User: Which surface of the toxin RelE does this antibody Fv cover?
Target: MEIKPYSIDFLEDVVEKDLAALPVTIESRIGKAIQARLRINPDKLGKPLSYKLKGYFSLRVGDYRIIYRIEIPEHKVLITAVGHRKEIYKRCKIVQF
Starting antibody: VH: QVQLQESGPGLVKPSETLSLTCTVSGFKGLFNVLHWVRQAPGKGLEWLGVILSYGEPYYNTPFTSRLTISVDTSKNQFSLKLSSVTAADTAVYYCAREKNRYFEHWGQGTLVTVSS VL: EIVLTQSPDFQSVTPKEKVTITCRASQSIDTDLHWYQQKPDQSPKLLIKHASTLQSGIPSRFSGSGSGTDFTLTINSLEAEDAATYYCQQSSTNPFTFGQGTKLEIK

In silico complex, binder last:
């Protein structure tokens, strides 16, 4: 069975700040996770978030998290944050408000 | 603005390996979805395969034994190698960057001729 | 693999006439069909994305329609510069595929 791949898009700050702040090896692991998991099965391989982040998903990569939305009409995943698990949910709540 | 440029030898001998490079510039993101497409003289477009900046390639079925697509993420360079070429592999080779599953940006194409 | 069949293969047309090109998919591809124009010695250029969305910078005389298996590219009031080969392309599944092309010439 062939799977329709999702297009992957990023908020500008994810590219310029979140990813740029990562060690090269972590950035590579995150890139591989996005391409191997989120392009194919973003709704099943990520954890849906609730409360203030309802409508978003989280994908675990070691101690790091990828926060994203799935935009169904466009068949697209929008990456909205990437960061360490101890910081990412605090930052997402602050930034979104 | 995004620009793509193919480069490589324009003439390849039969049975040897065709080798091309596509350089992507003008894009700040670390994530590209890069496709290779070729067009034999006077013929239509033929999709060869795709690679993502951090992923494994996917090849069109007829090419799985001969085609290698790879990426050097530090240089934002994508490579195509096609082994055991014949005259049937003479074509203009394009790289194209996918956006939202369509090809918004194309390189100018490079003609590769397979001849003795 | 999804086969795209364009019709006609070739058409000679008079300027200012309406031109219709069709693309039929071997299975449903929803609206994951895109149209390209290619002039001699040039790279393909995106005209229509997702069946009916006009690409920025493309003249409004171009339009697209369809969903499922039957798709149409329309050029209202053909201009001389529209002489080119037109391709449809699907992105519903890998491998991506192209139609065989439709060549338009000006009479």
């Amino acid at each position: 069975m062939e799977i329709k791949p999702y297009s992957i898009d990023f908020l500008e700050d994810v590219v310029e700040k979140d990813l740029a702040a990562l060690p090269v090896t972590i950035e590579s692991r995150i890139g591989k996770a996005i391409q191997a998991r989120l392009r194919i099965n973003p709704d099943k391989l990520g954890k849906p978030l609730s409360y203030k982040l309802k409508g978003y998903f989280s994908l675990r990569v070691g101690d790091y998290r990828i926060i994203y939305r799935i935009e169904i009409p466009e068949h697209k995943v929008l990456i909205t944050a990437v960061g360490h698990r101890k910081e990412i949910y605090k930052r997402c709540k602050i930034v979104q408000f | 603005q995004v620009q793509l440029q193919e480069s490589g030898p324009g003439l390849v001998k039969p049975s040897e390996t065709l080798s091309l490079t596509c350089t992507v510039s003008g894009f700040k993101g670390l994530f590209n979805v890069l496709h290779w497409v070729r067009q034999a003289p006077g013929k239509g477009l033929e999709w060869l395969g795709v690679i993502l900046s951090y992923g494994e390639p996917y090849y069109n079925t007829p090419f799985t034994s001969r085609l290698t697509i790879s990426v050097d993420t530090s240089k934002n360079q994508f490579s195509l190698k096609l082994s055991s070429v014949t005259a049937a592999d003479t074509a203009v080779y394009y790289c194209a960057r996918e956006k939202n599953r369509y090809f918004e940006h194309w390189g100018q194409g490079t003609l590769v001729t397979v001849s003795s | 693999e999804i086969v795209l069949t364009q019709s006609p293969d070739f058409q000679s047309v008079t300027p200012k006439e309406k031109v219709t090109i069709t693309c039929r998919a071997s299975q449903s591809i929803d609206t994951d069909l895109h149209w390209y124009q290619q002039k001699p010695d040039q790279s393909p250029k995106l005209l229509i994305k997702h069946a009916s969305t006009l690409q920025s910078g493309i003249p409004s005389r171009f339009s697209g329609s369809g969903s499922g298996t039957d798709f149409t590219l329309t050029i209202n009031s053909l201009e001389a510069e529209d002489a080119a080969t037109y391709y449809c392309q699907q992105s519903s599944t890998n491998p991506f595929t192209f139609g065989q092309g439709t060549k338009l010439e000006i009479k």

Expert: It covers one face of a helix, the neighbouring strands and the N-terminal segment. All structures and outcomes here are computed predictions rather than measurements. Numbering runs sequentially along each chain.

Heavy-chain L30, L52 and Y54 lie along the target helix between E27 and R39, while heavy-chain F31 rests on the target's hydrophobic I8, F10 and I34. Salt bridges join heavy-chain K28 to target E16, heavy-chain E98 to target R39, and light-chain D32 to target K4. Each mutant is built on and compared with the reference, meaning the best design so far.

User: Is heavy-chain R101Y predicted to improve on the starting design?

Expert: No, it is a step backward. In CDR-H3, the arginine lies against target H75 and hydrogen-bonds to the backbone of E74 and H75, though it sits near the positive K4. Tyrosine would remove that repulsion, but the mutant cannot be placed reliably, so the cause is unclear.

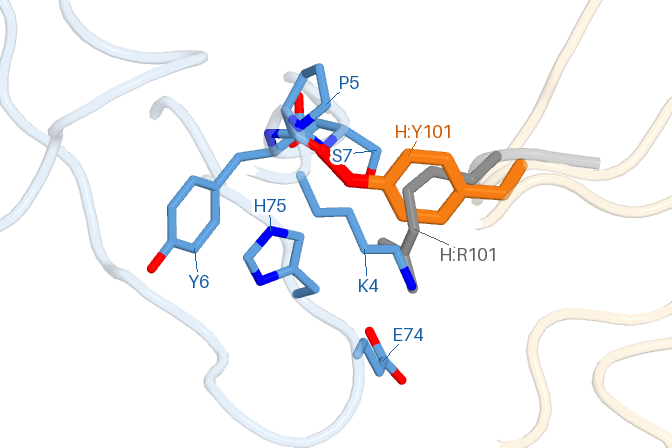
Heavy-chain R101Y near target K4, E74 and H75, with the old side chain gray, the new one orange and target residues blue. Throughout, dashed lines are the polar contacts of just the one model drawn; some don't hold up in repeat predictions, and the text doesn't count them.

User: In what direction would heavy-chain Y54L with N100L move binding?

Expert: Downward, by prediction. In the reference, Y54 of CDR-H2 covers target S28, G31 and K32, and N100 of CDR-H3 hydrogen-bonds to target S7. Leucine offers neither a broad ring nor a polar group, but the mutant's pose is uncertain and neither mutation can be blamed alone.

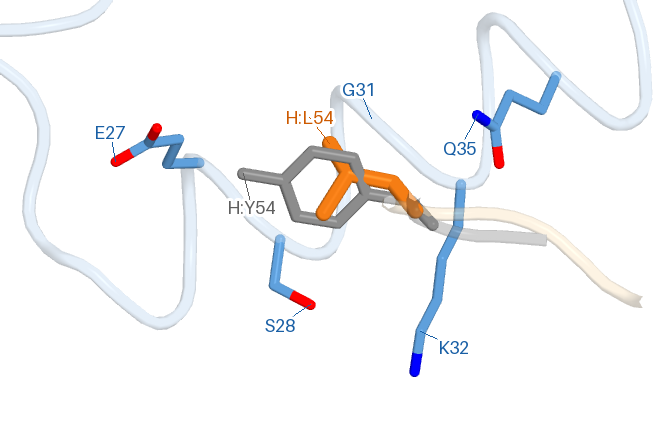
Heavy-chain Y54L, laid onto the reference pose, beside target S28, G31 and K32.

User: Is binding lower or higher after heavy-chain R101S?

Expert: It is predicted to be lower. Serine is probably too short to reach the backbone of target E74 and H75 as arginine does, though no dependable pose confirms this. Simply removing the charge near target K4 appears insufficient.

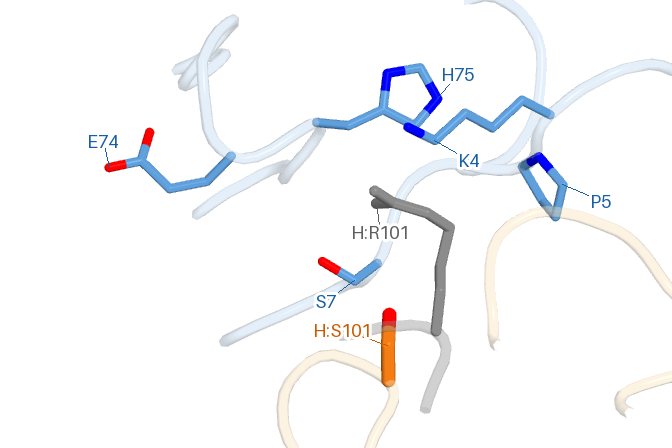
Heavy-chain R101S near target K4, E74 and H75.

User: How does heavy-chain G29I with light-chain N94Y look?

Expert: Promising: predicted binding improves, and this mutant becomes the reference. In CDR-L3, N94 only grazes target E2, whereas tyrosine packs against target M1 and P5 and hydrogen-bonds to R39. Position 29, in CDR-H1, goes from brushing target V15 to having no consistent contact.

The antibody also shifts. Heavy-chain K28 pairs with target E27, and heavy-chain L30 and F31 reach target G31 and L19, respectively. Heavy-chain Y54 leaves target S28 and G31, and heavy-chain G55 loses its backbone hydrogen bond to target Q35. The tyrosine's ring and hydroxyl offer a plausible explanation, but isoleucine could help by shaping its loop, so the credit belongs to the pair.

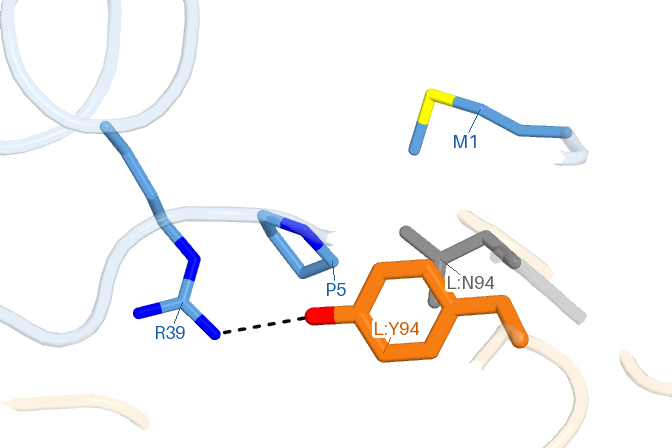
Light-chain N94Y with target M1, P5 and R39.

User: Is heavy-chain E98Y expected to beat this new reference?

Expert: No, it is a large step backward. The CDR-H3 glutamate forms a salt bridge with target R39, which a bulky, neutral tyrosine cannot reproduce. That may contribute, although no trustworthy pose emerges.

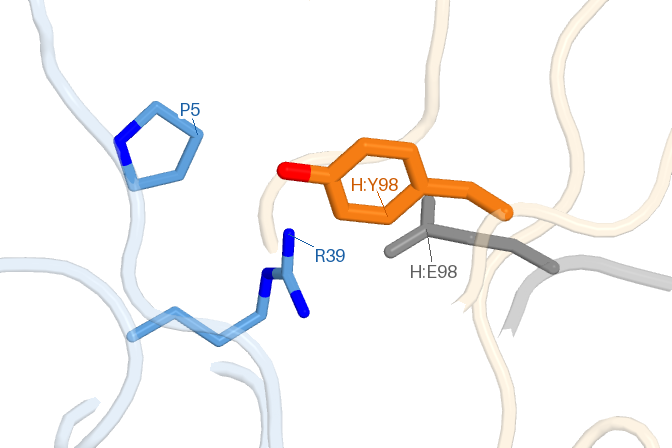
Heavy-chain E98Y beside target P5 and R39.

User: Which way does heavy-chain E98F move binding?

Expert: Downward in the prediction. The bridge to target R39 disappears, and phenylalanine finds no stable partner. Heavy-chain L52, Y58 and R101 also lose contacts with target Q35, M1 and H75, respectively. A salt bridge gained between light-chain D30 and target K4 apparently does not compensate.

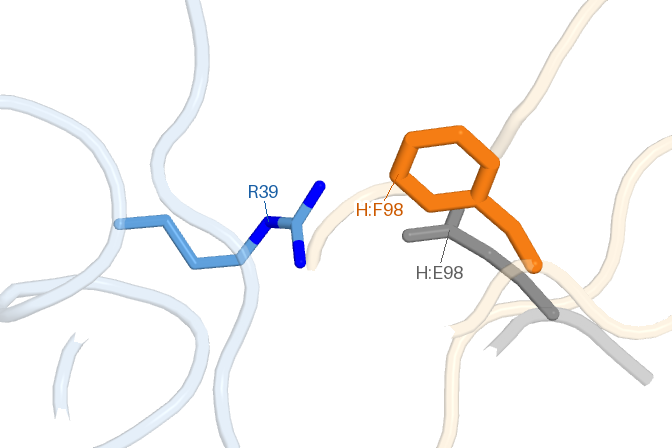
Heavy-chain E98F beside target R39.

User: Does binding end up lower or higher with heavy-chain L30Y and N100R?

Expert: Much lower, as modelled. L30 of CDR-H1 fits against target E27, S28 and G31, while heavy-chain N100 now only skims target S7, D9 and K76. Both replacements are larger and might crowd the interface, but without a reliable pose that remains a guess.

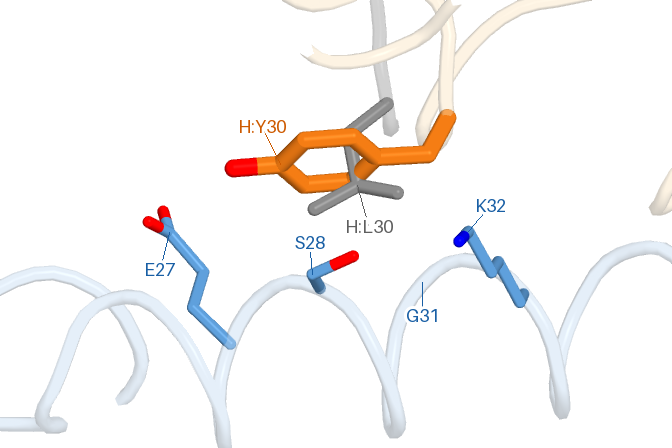
Heavy-chain L30Y at target E27, S28 and G31.

User: How does heavy-chain R101Y look on the current reference?

Expert: Very promising: predicted binding improves greatly, and the mutation is carried forward. Arginine hydrogen-bonds to the backbone of target H75 but holds a positive charge near K4. Tyrosine packs against target K4, S7 and H75 and hydrogen-bonds to the backbone of P5, S7 and H75. Heavy-chain L52 moves from target Q35 and R39 to P5, heavy-chain S53 and Y54 gain target I40 and A36, and heavy-chain E98 loses its salt bridge.

The same mutation hurts the starting design, which differs only in lacking heavy-chain G29I and light-chain N94Y. Their shifted pose probably lets the neutral ring settle into this site.

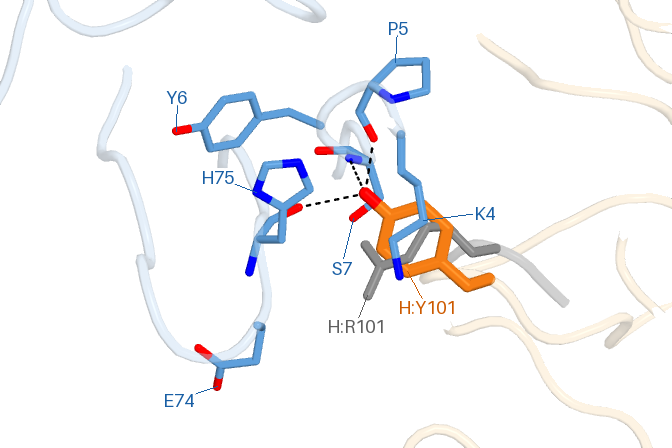
Heavy-chain R101Y among target K4, P5, S7 and H75.

User: Would light-chain S92D be a predicted improvement?

Expert: No, a setback. Either residue at this CDR-L3 position makes only glancing contact with target K4, so the added negative charge yields no salt bridge. Heavy-chain N100 also loses a hydrogen bond to the backbone of target E74, which may contribute.

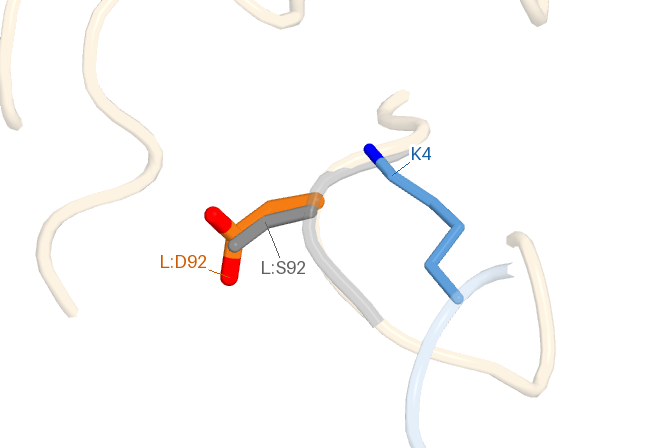
Light-chain S92D near target K4.

User: Where would heavy-chain L30Y with light-chain S92T take binding?

Expert: Steeply downward, by prediction. The leucine rests on target E27 and G31, with its backbone hydrogen-bonded to Q35, while the serine hardly meets target K4. The mutant has no well-defined pose. L30Y is common to this and an earlier poor mutant, suggesting that a ring fits badly against the helix, but neither isolates it.

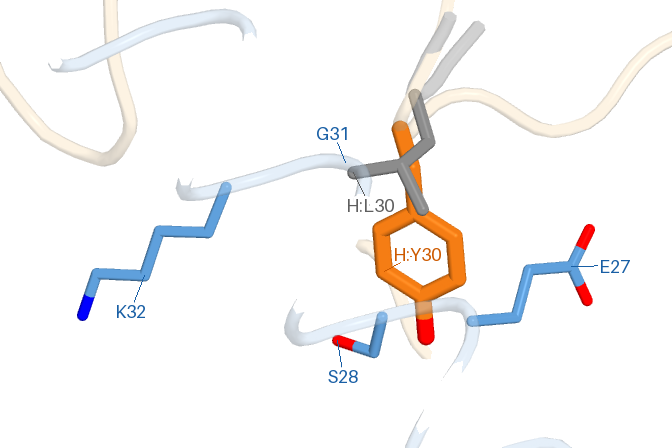
Heavy-chain L30Y beside target E27, G31 and K32.

User: Is binding lower or higher after heavy-chain K28P and L30F?

Expert: Far lower, according to the prediction. Proline cannot keep the lysine's salt bridge with target E27 and may distort CDR-H1, while phenylalanine adds bulk where leucine meets target E27 and G31. Either could be responsible, and the mutant's placement is too uncertain to tell.

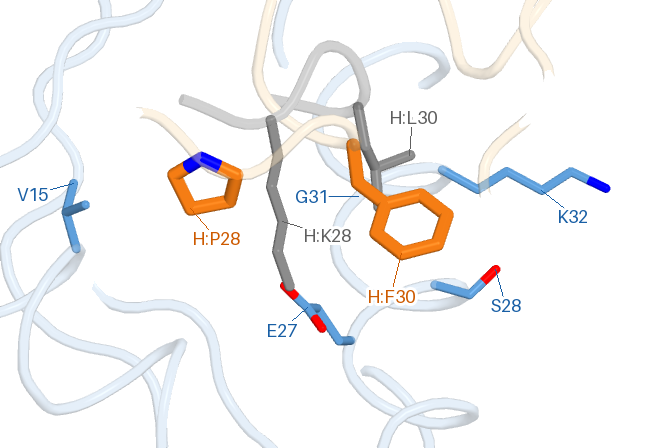
Heavy-chain K28P and L30F near target V15, E27 and G31.

User: What is the outlook for heavy-chain Y54F with light-chain S91N?

Expert: Very poor; computed binding deteriorates sharply. The tyrosine packs against target A36, whereas phenylalanine only brushes Q35 and A36. Light-chain position 91 keeps its backbone hydrogen bond to target K4. Elsewhere, heavy-chain N100 loses its bond to target E74, and light-chain Y94 comes off target K4. These modest changes do not clearly explain so large a drop.

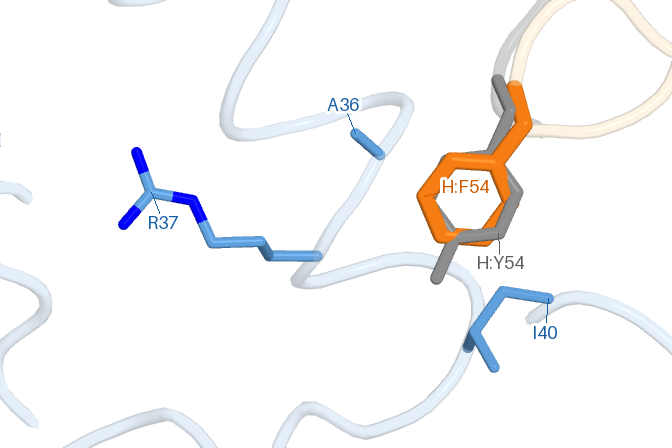
Heavy-chain Y54F near target A36, R37 and I40.

User: Is heavy-chain S53P predicted to improve on the reference?

Expert: Yes, and it becomes the new reference. In CDR-H2, serine lies against target R39 and I40, while proline sits on Q35. Heavy-chain L52 regains target R39, although heavy-chain Y54 leaves target A36 and heavy-chain N100 loses its bond to target E74. Proline restricts the backbone and may hold the loop in a shape that suits the helix.

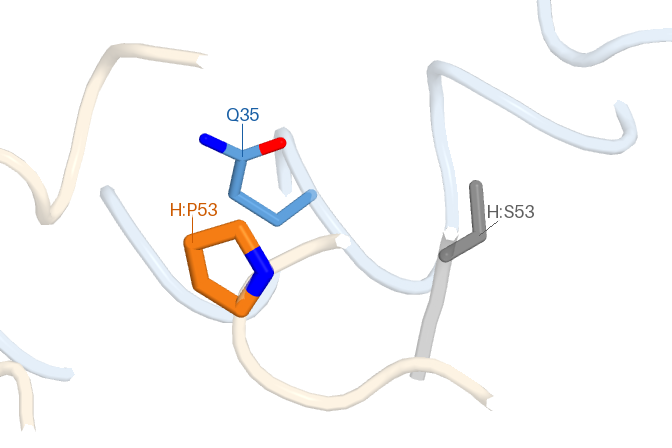
Heavy-chain S53P at target Q35, with the previous antibody laid onto the new pose.

User: In what direction, if any, does heavy-chain L52F move binding?

Expert: Sharply downward, as computed. Phenylalanine touches target P5 and R39 just as leucine does, but CDR-H1 loosens: heavy-chain L30, F31 and N32 lose contacts with target E27, I34 and Q35, respectively. Heavy-chain Y54 gains target Q35 and light-chain D32 bridges to target K4, yet the larger ring seems to cost more by unsettling the neighbouring loop.

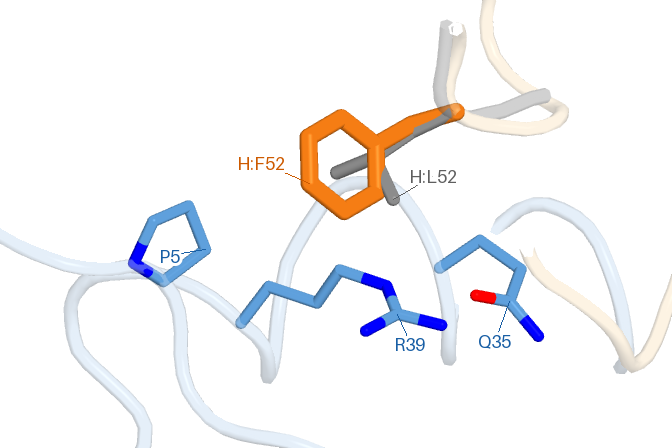
Heavy-chain L52F with target P5, Q35 and R39.

User: Is binding lower or higher with heavy-chain N32L and light-chain Y94V?

Expert: It is expected to be much lower. The asparagine's backbone hydrogen-bonds to target Q35, and the tyrosine lies against target P5. Leucine could in principle keep a backbone bond, while valine gives up the ring, but no credible pose is available to separate their effects.

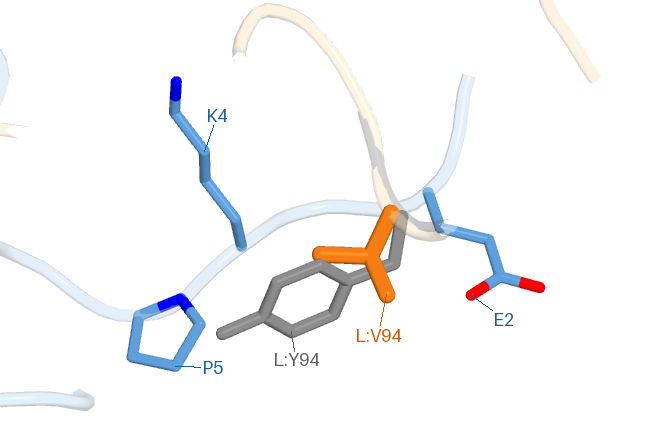
Light-chain Y94V, laid onto the reference pose, near target E2, K4 and P5.

User: How does heavy-chain L52Q with light-chain S92L look?

Expert: Poor; modelled binding weakens. Glutamine keeps target R39 but trades P5 for Q35. Light-chain position 92 still scarcely reaches target K4, although light-chain D32 gains a salt bridge to it. Losing the nonpolar contact with target P5 may matter, but the two mutations cannot be judged separately.

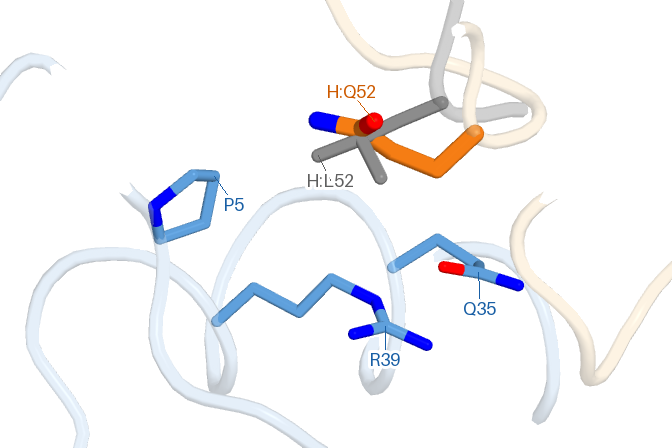
Heavy-chain L52Q with target P5, Q35 and R39.

User: Does the prediction put heavy-chain L30K ahead of the reference?

Expert: No, far behind. Lysine forms a salt bridge with target E27, replacing leucine's packing against E27 and G31 and its backbone bond to Q35. The pose shifts: heavy-chain K28 and F31 lose target E27, heavy-chain Y54 moves onto it, and heavy-chain F31 reaches target V15. The new bridge seems merely to displace an existing one at the expense of a close fit.

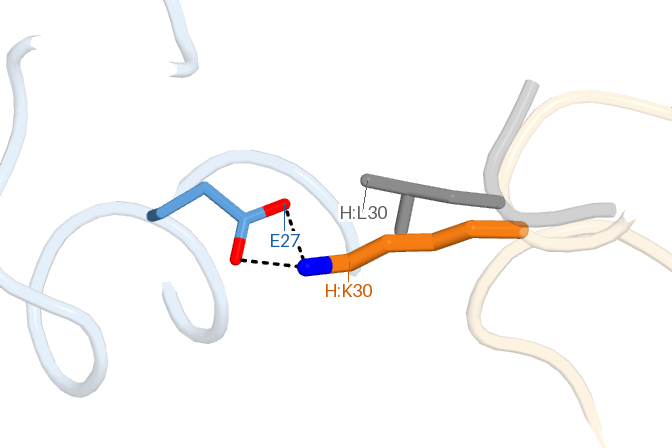
Heavy-chain L30K at target E27, with the reference antibody laid onto the new pose.

User: Which way would light-chain Y94R move binding?

Expert: The predicted direction is downward. Arginine still lies against target P5, but heavy-chain N32 loses its backbone bond to target Q35. An aromatic ring probably cradles proline better than a flexible, charged side chain does, though the contacts leave this open.

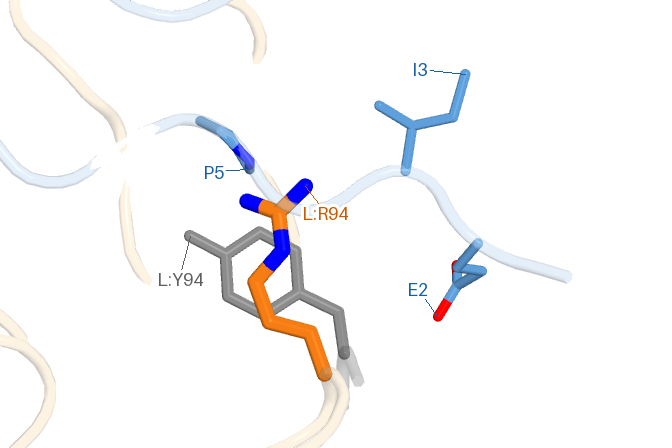
Light-chain Y94R near target E2, I3 and P5.

User: Which design comes out best overall?

Expert: The one carrying heavy-chain G29I, S53P and R101Y with light-chain N94Y. Its predicted binding is far better than the starting design's, and its interface is modelled with confidence.
Sequence: VH: QVQLQESGPGLVKPSETLSLTCTVSGFKILFNVLHWVRQAPGKGLEWLGVILPYGEPYYNTPFTSRLTISVDTSKNQFSLKLSSVTAADTAVYYCAREKNYYFEHWGQGTLVTVSS VL: EIVLTQSPDFQSVTPKEKVTITCRASQSIDTDLHWYQQKPDQSPKLLIKHASTLQSGIPSRFSGSGSGTDFTLTINSLEAEDAATYYCQQSSTYPFTFGQGTKLEIK

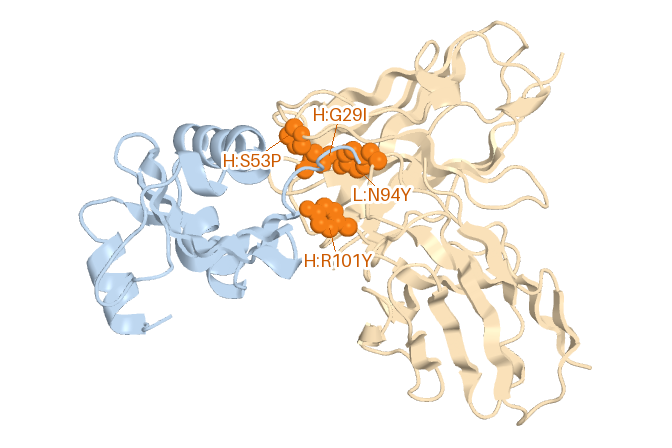
The whole final complex, with RelE pale blue, the antibody pale orange and side chains that differ from the start as orange spheres.

User: What does RelE want from a binder?

Expert: Along the helix, the predictions favor close nonpolar packing from the heavy chain. That means leucine at 30 against target E27 and G31, phenylalanine at 31 among target F10, L19, I30 and I34, leucine at 52 between target P5 and R39, and proline at 53 on target Q35. Heavy-chain K28 supplies the charge partner for target E27.

At the N-terminal segment and strands, they favor rings and hydrogen bonding. Light-chain Y94 covers target P5, and heavy-chain N100 bonds to target S7 and D9. Heavy-chain Y101 fits among target K4, S7 and H75, a benefit seen only with heavy-chain I29 and light-chain Y94 present.

They disfavor lysine at heavy-chain 30, phenylalanine at heavy-chain 52, aspartate at light-chain 92 and arginine at light-chain 94. Aromatic replacements for heavy-chain E98 also fare poorly, although the best design lacks its salt bridge, and rings at heavy-chain 30 are suspect from paired mutations only. Added charge or bulk is best avoided where a side chain already fits closely.